Shaping a minibinder against YtxJ

How does a helical protein grip a surface where greasy side chains, charged groups and backbone lie side by side? Covering nonpolar atoms is generally favorable, but a polar group that gives up its water needs a new partner at the right distance and angle. That is the problem posed by this site on the bacillithiol system protein YtxJ from Luteitalea.

The target sequence: MRVLTSLDALEAALASAASDPVLFFKHSETCGMSLQAHEEMRDLVADPEWPVPVYLVSVQASRPVSNAMAARFGVRHASPQVLLVRDGAVQWHTSHLAITVGAIHAAVNA

The starting minibinder, which has no reliable predicted placement on the target: SAPNGIRRRIRRVMSPDLSIEEKIREIREMIELVKRVLNEPNPQRAIRLFRRFFGIDPRRAGRVSPEDLREDLQQELAALERLLREYERIRARQ

Predicted complex (target, then binder):
């Protein structure tokens, strides 16, 4: 997973999502549900065949980036939260205990 | 409520092997722990309770303010309450 720590990095990641999808993962290190979600996301990207880039945003360490994502995407902030983005638009999102490898596979392959 | 207890309880709730009654009990216990932290008016005591119940030091995770911790826990509480209502609905159909 690639960590985003600045607004410039967020805009660069969005620019890379013009024709190919990307995933954003909002993570809170102090939340038990987010620790569980982080394990799911780590398992997802451990698959060498996984083709979709995953960007991690720490809600605590990079709150301005997290706030900018909510404003930019028009999706209410949640932590943990996963958003599938293509061409600047959210195609799918989920949060909390619904963040699983299986759910993300289904969303990407839909 | 051991320090790793909430993470283990989350895993149990996600397991297909627990009965609906067991899942409801685990979720209610987690809700109670979160509420106890949220109801603590002293910020330093709230952080100590959080560390005791969840085994996570919020200061190690990037100097989380008491206000940020409270907001995150309010969202976690709301998510647990939604999950509880869903499982209670499933039980009512059995």
């Amino acid at each position: 997973m690639r960590v985003l720590t600045s607004l410039d990095a967020l805009e660069a990641a969005l620019a890379s999502a013009a024709s190919d999808p990307v995933l954003f993962f909002k993570h809170s290190e102090t939340c038990g549900m987010s620790l569980q979600a982080h394990e799911e996301m780590r398992d997802l990207v451990a698959d060498p065949e996984w083709p979709v880039p995953v960007y991690l945003v720490s809600v605590q360490a990079s709150r301005p980036v997290s706030n900018a994502m909510a404003a930019r995407f028009g999706v209410r902030h949640a932590s943990p939260q996963v958003l599938l983005v293509r061409d600047g638009a959210v195609q799918w999102h989920t949060s909390h205990l619904a963040i699983t490898v299986g759910a993300i596979h289904a969303a990407v392959n839909a | 409520s051991a320090p790793n207890g909430i993470r283990r309880r989350i895993r149990r709730v996600m397991s297909p092997d627990l009965s609906i009654e067991e899942k409801i009990r685990e979720i209610r216990e987690m809700i109670e722990l979160v509420k106890r932290v949220l109801n603590e008016p002293n910020p330093q005591r709230a952080i100590r309770l959080f560390r005791r119940f969840f085994g996570i030091d919020p200061r190690r995770a990037g100097r989380v303010s008491p206000e940020d911790l409270r907001e995150d826990l309010q969202q976690e509480l709301a998510a647990l309450e939604r999950l509880l209502r869903e499982y209670e609905r499933i039980r009512a159909r059995q």

All structures and binding effects here are computed rather than measured, and they may be mistaken. Each trial makes its replacements in the running best and is compared with it.

1. Would you call A79L a gain, a loss or neutral for binding? A predicted loss. Leucine adds nonpolar bulk to the binder's helix 4, but neither version settles convincingly on the target, so there are no contacts to explain the result. A79 stays.

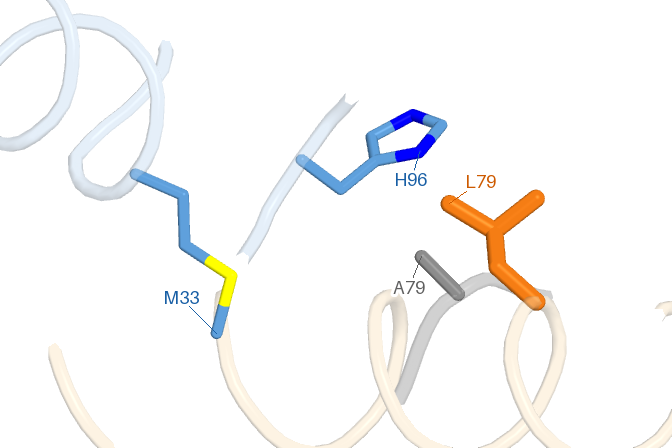
A79L near target M33 and H96, with the old side chain gray, the new one orange and target residues blue. Throughout, dashed lines are the polar contacts of just the one model drawn; the text follows the consensus of the predictions, so the two can differ.

2. Would F50E tighten or loosen the grip on the target? Loosen it, by prediction. An aromatic ring in helix 3 gives way to a carboxylate, which is much harder to bury. With both placements uncertain, that reason is only a guess. F50 stays.

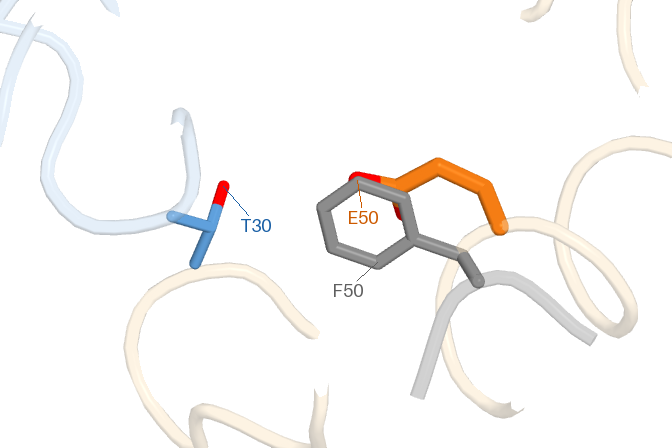
F50E beside target T30.

3. Can you tell me whether binding gets worse or better with I47R? Better, as computed. The binder now takes up a credible position, yet the new arginine in helix 3 makes no lasting contact with the target. Its effect is presumably indirect, perhaps through how the helices arrange themselves. I47R enters the running best.

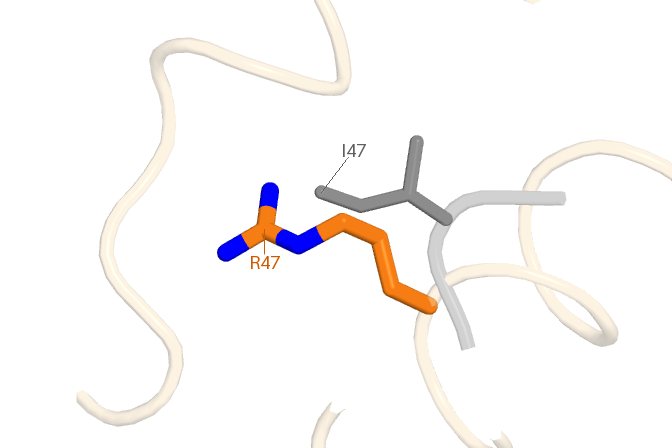
I47R, with no target residue near enough to draw.

4. Might I56A make this a weaker binder? Yes, it is predicted to be weaker. The isoleucine reaches from a binder loop to rest against target T30, and with alanine the placement becomes uncertain again. A lone methyl group probably cannot supply that packing. I56 stays.

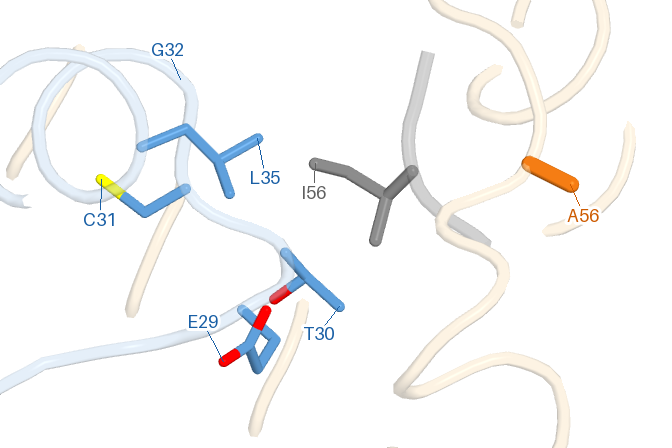
I56A near target T30, C31 and G32.

5. Is E76V a gain, a loss or neutral? A large predicted loss. The glutamate in helix 4 lies against target M33, whereas the valine variant finds no dependable position. Valine may look like a natural partner for methionine, but it is short and favors helices less, and it may lack the reach or polarity needed here. E76 stays.

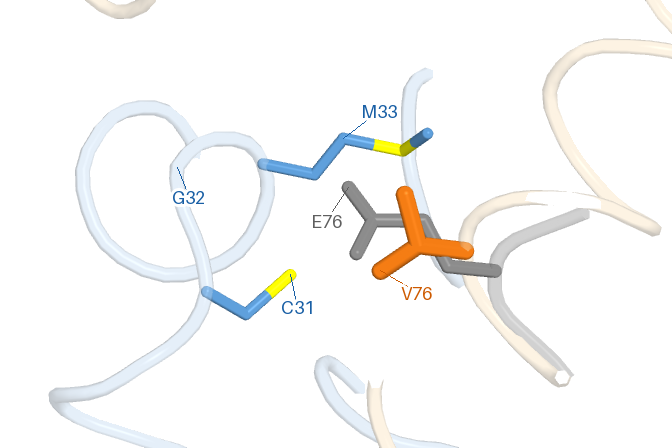
E76V beside target C31, G32 and M33.

6. Does I56G tighten the grip or loosen it? It loosens the modelled grip. The side chain that meets target T30 disappears, and so does any clear placement. Glycine also makes a loop more flexible, but since alanine loses too, missing bulk is the simpler inference. The running best keeps I56.

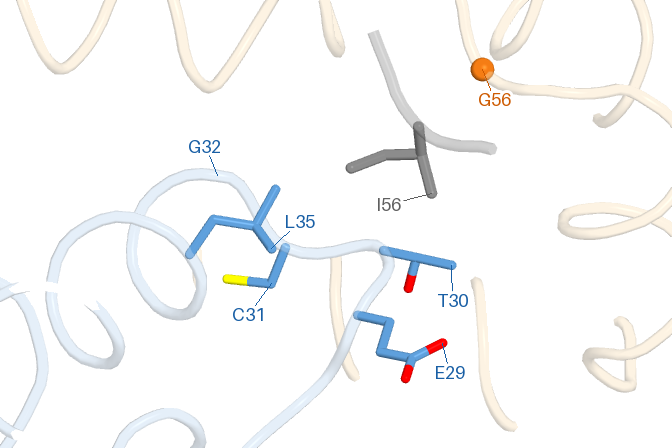
I56G near target T30, C31 and G32.

7. Does binding get worse or better with F54Q/E86R? Most likely neither, the prediction says. In helix 3, F54 only grazes target G32, while glutamine hydrogen-bonds to that residue's backbone. Binder E76 also gains packing against target C31. Position 86, in helix 4, has no steady contact either way. The new bond may merely repay the cost of shedding water, or the replacements may offset each other. The pair is set aside.

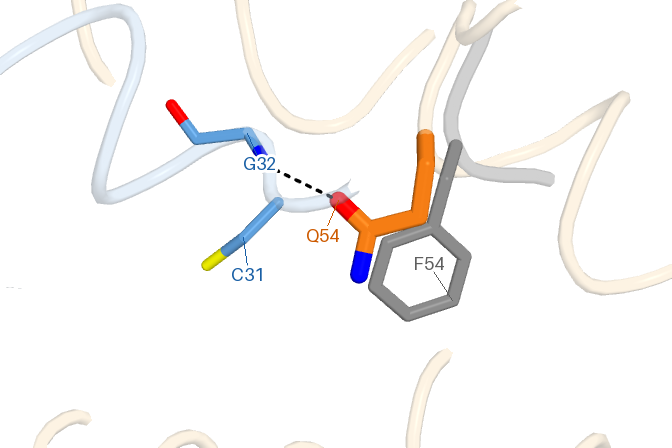
F54Q beside target C31 and G32.

8. Could you tell me if F54Q/L80G makes a weaker binder? Not weaker; predicted to be far stronger, in fact. Q54 again bonds to the backbone of target G32. In helix 4, L80 presses on target M33, which glycine scarcely brushes. Binder E76 gains a hydrogen bond to the G32 backbone, and binder Q75 trades the backbone of target H77 for a bond to target H96. Removing leucine plausibly lets the helix seat better, though L80G is not tested alone and may depend on Q54. Both replacements are carried forward.

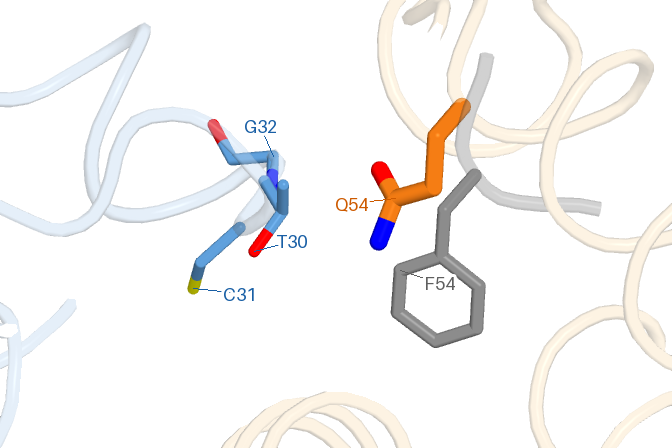
F54Q beside target T30, C31 and G32.

9. How would you label E76D: gain, loss or neutral? A large loss in computed binding. Glutamate now packs against target C31 and M33 and hydrogen-bonds to the backbone of G32 and M33. Aspartate keeps the G32 bond and the M33 packing but loses the rest. The charge is unchanged, so the reach of one extra methylene appears to matter. E76 stays.

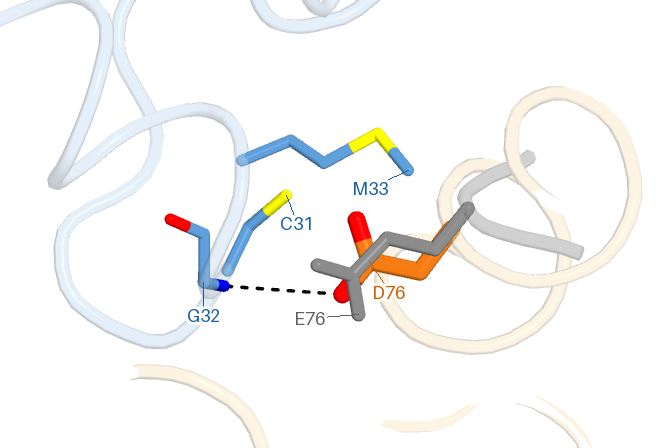
E76D beside target C31, G32 and M33.

10. Would I10A tighten or loosen the hold? Loosen it greatly, by prediction. From helix 1, isoleucine covers target G32, M33 and Q36, while alanine reaches only Q36. Nearby binder residues find new packing, but helix 4 loses the bonds from D72 to target T30 and from Q75 to target H96. The isoleucine's bulk seems to support the seating of the wider interface, and I10 stays.

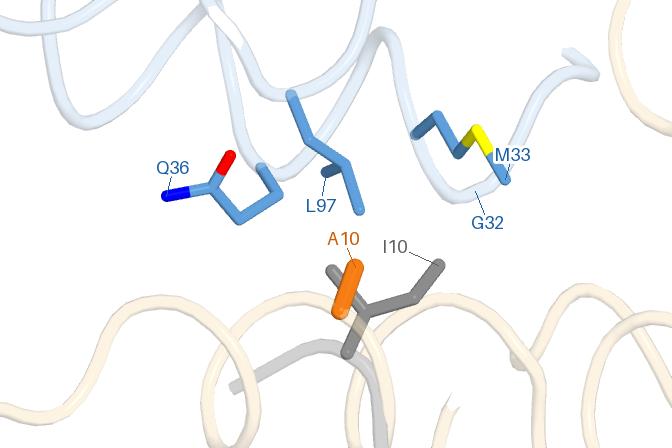
I10A among target G32, M33, Q36 and L97.

11. Can you say whether G80N makes binding worse or better? Much worse, as modelled. Asparagine packs against target M33, which glycine hardly reaches, but binder D72 loses its hydrogen bonds to target S28 and T30, and binder Q75 loses the backbone of target S79. As with leucine earlier, a side chain here probably props helix 4 out of its best position. G80 stays.

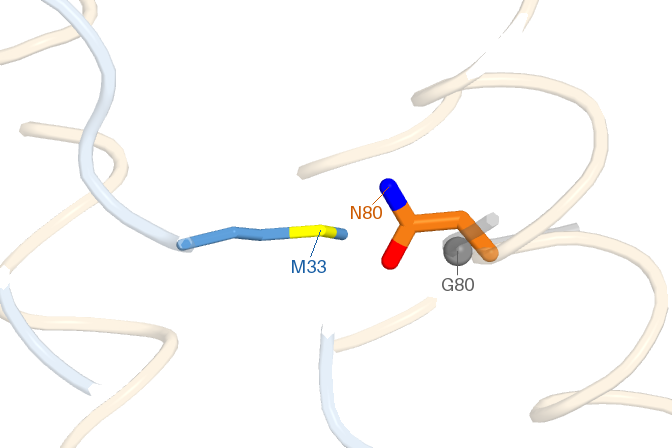
G80N beside target M33.

12. I wonder, does A79W weaken binding? Yes, the predicted binding is far weaker. Alanine in helix 4 already fits against target M33 and H96, and tryptophan keeps both while adding target L97. The contacts alone do not explain the loss. Crowding is a reasonable inference, and would fit the earlier result with leucine. A79 stays.

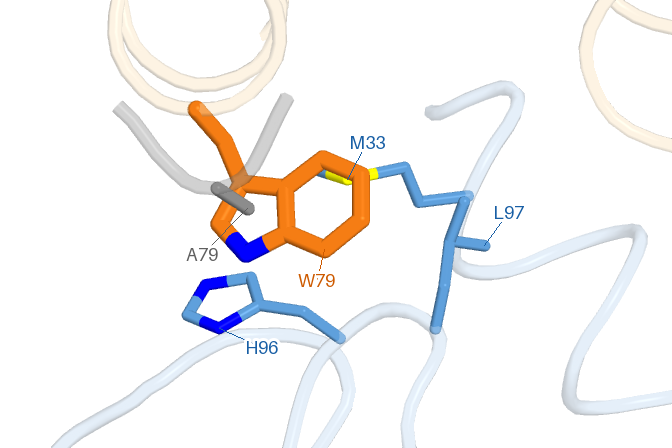
A79W among target M33, H96 and L97.

13. Does R11N count as a gain, a loss or neutral? A computed loss. The arginine in helix 1 forms a salt bridge with target E39, while the shorter, uncharged asparagine only skims target Q36. Both length and positive charge probably serve this position. R11 stays.

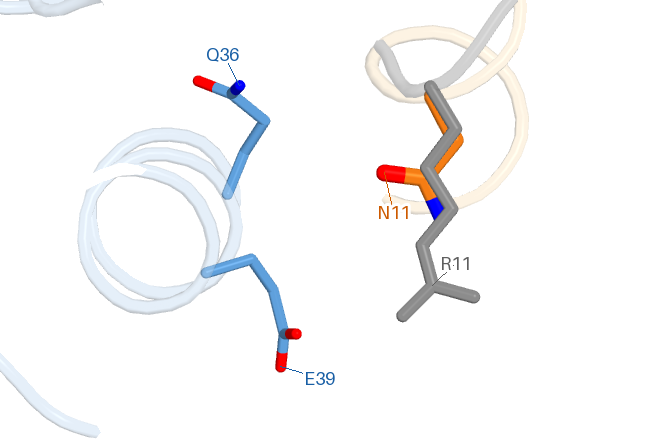
R11N near target Q36 and E39.

14. Will F50Y/D68H tighten or loosen the grip? It is expected to loosen it. Tyrosine preserves the packing on target T30 and adds a hydrogen bond to its backbone. In helix 4, however, histidine reduces a salt bridge with target R63 to simple packing, and binder D72 loses its bonds to target S28 and T30. Those losses may outweigh the new bond, but neither replacement can be blamed alone. Neither is kept.

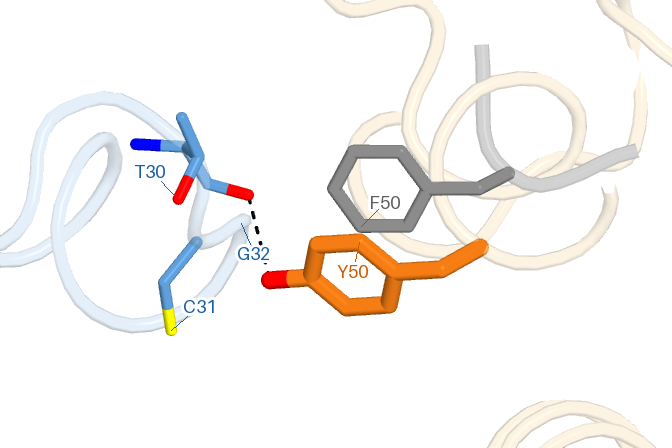
F50Y beside target T30, C31 and G32.

15. Is binding worse or better with Q54Y/E76A? Far worse, by prediction. Tyrosine gives up the bond to the backbone of target G32 and makes only glancing contact with target T30. Alanine still meets target M33 but loses the C31 packing and the backbone bonds to G32 and M33. Leaving this stretch of backbone without its partners is the likely cost, though the share of each replacement is unknown. Q54 and E76 stay.

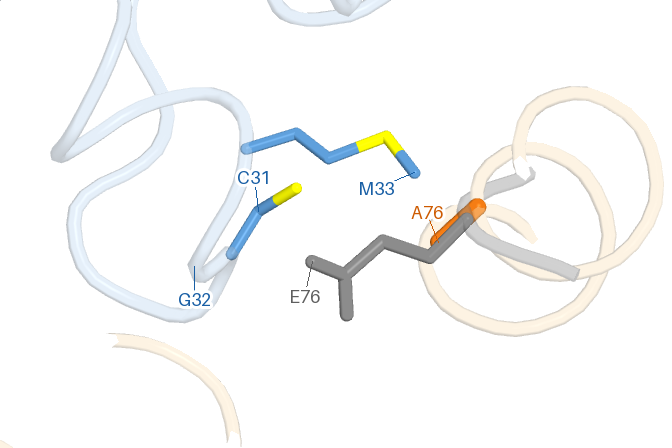
E76A beside target C31, G32 and M33.

16. Might you tell me whether L69R makes the binder weaker? Not weaker; stronger, in the computed complex. The leucine in helix 4 rests on target T30, while arginine holds no steady target contact. Elsewhere, binder M30 gains packing on target M33, binder Q54 meets target C31, and binder E71 hydrogen-bonds to target H77, although binder V64 leaves target Q60. The benefit may come from a shift in seating. L69R joins the running best.

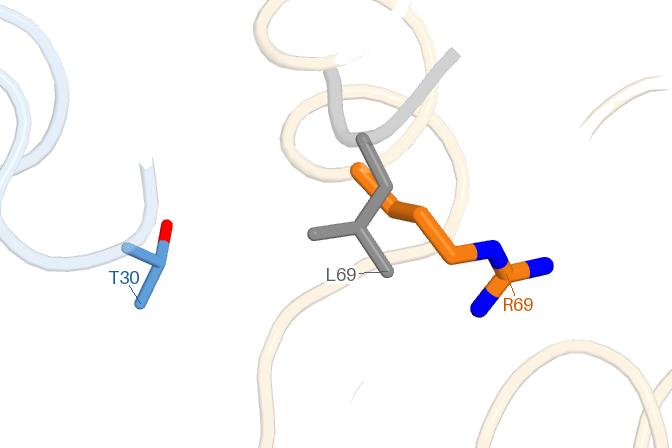
L69R near target T30.

17. Gain, loss or neutral: which is M30Y? A large predicted loss. Either side chain reaches from helix 2 to target M33. With tyrosine, binder Q54 and Q75 pick up contacts, but binder R7 loses its salt bridge to target E39, and binder I10 and V64 lose their packing on target L97 and T30, respectively. A rigid ring perhaps displaces the binder where flexible methionine adapts. M30 stays.

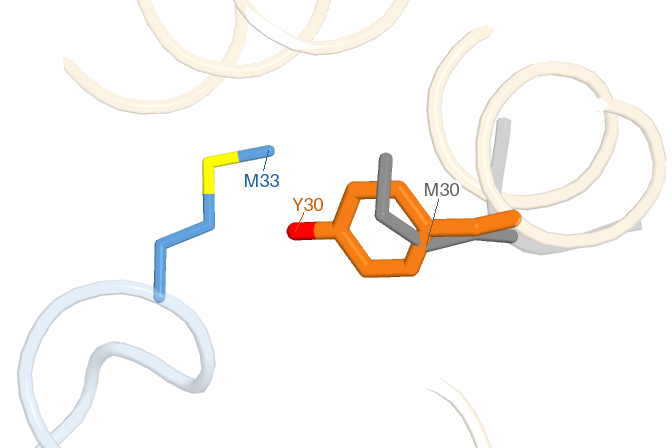
M30Y beside target M33.

The best design overall comes from trial 16 and carries I47R/F54Q/L69R/L80G. It is predicted to bind far better than the start, with a confidently modelled interface.

Its sequence: SAPNGIRRRIRRVMSPDLSIEEKIREIREMIELVKRVLNEPNPQRARRLFRRFQGIDPRRAGRVSPEDRREDLQQELAAGERLLREYERIRARQ

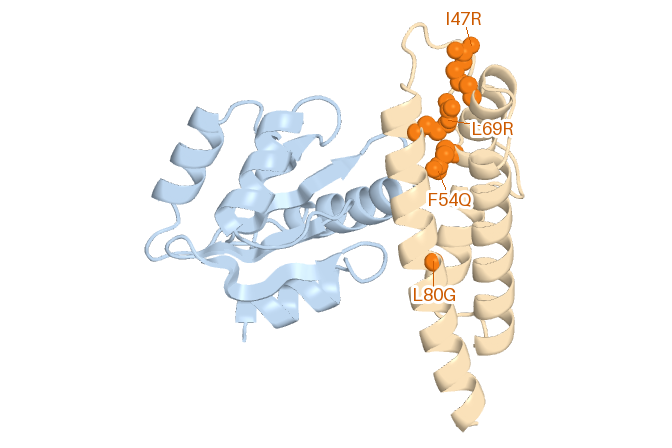
The whole final complex, with the target pale blue, the binder pale orange and the side chains that differ from the start as orange spheres.

What, then, does this target want? The predictions favor polar partners for its backbone from T30 to M33, supplied by the binder's Q54 and by E76, which a shorter acid does not replace. Around these they favor nonpolar packing: binder F50 and I56 against target T30, and binder I10 and flexible M30 against target M33. Complementary charges flank the patch, with binder R7 and R11 facing target E39, and binder D68 and E71 facing target R63. Binder D72 bonds to target S28, T30 and Q60, and binder Q75 to target S79 and H96, a network that frays in several losing variants.

The predictions also favor very small residues at binder positions 79 and 80, where helix 4 passes target M33, and arginine at 47 and 69, apparently for indirect reasons. They argue against trimming I10 or I56, giving up the salt bridges, or adding bulk at 30, 79 or 80, since a fuller contact in one place can come with a poorer fit across the interface.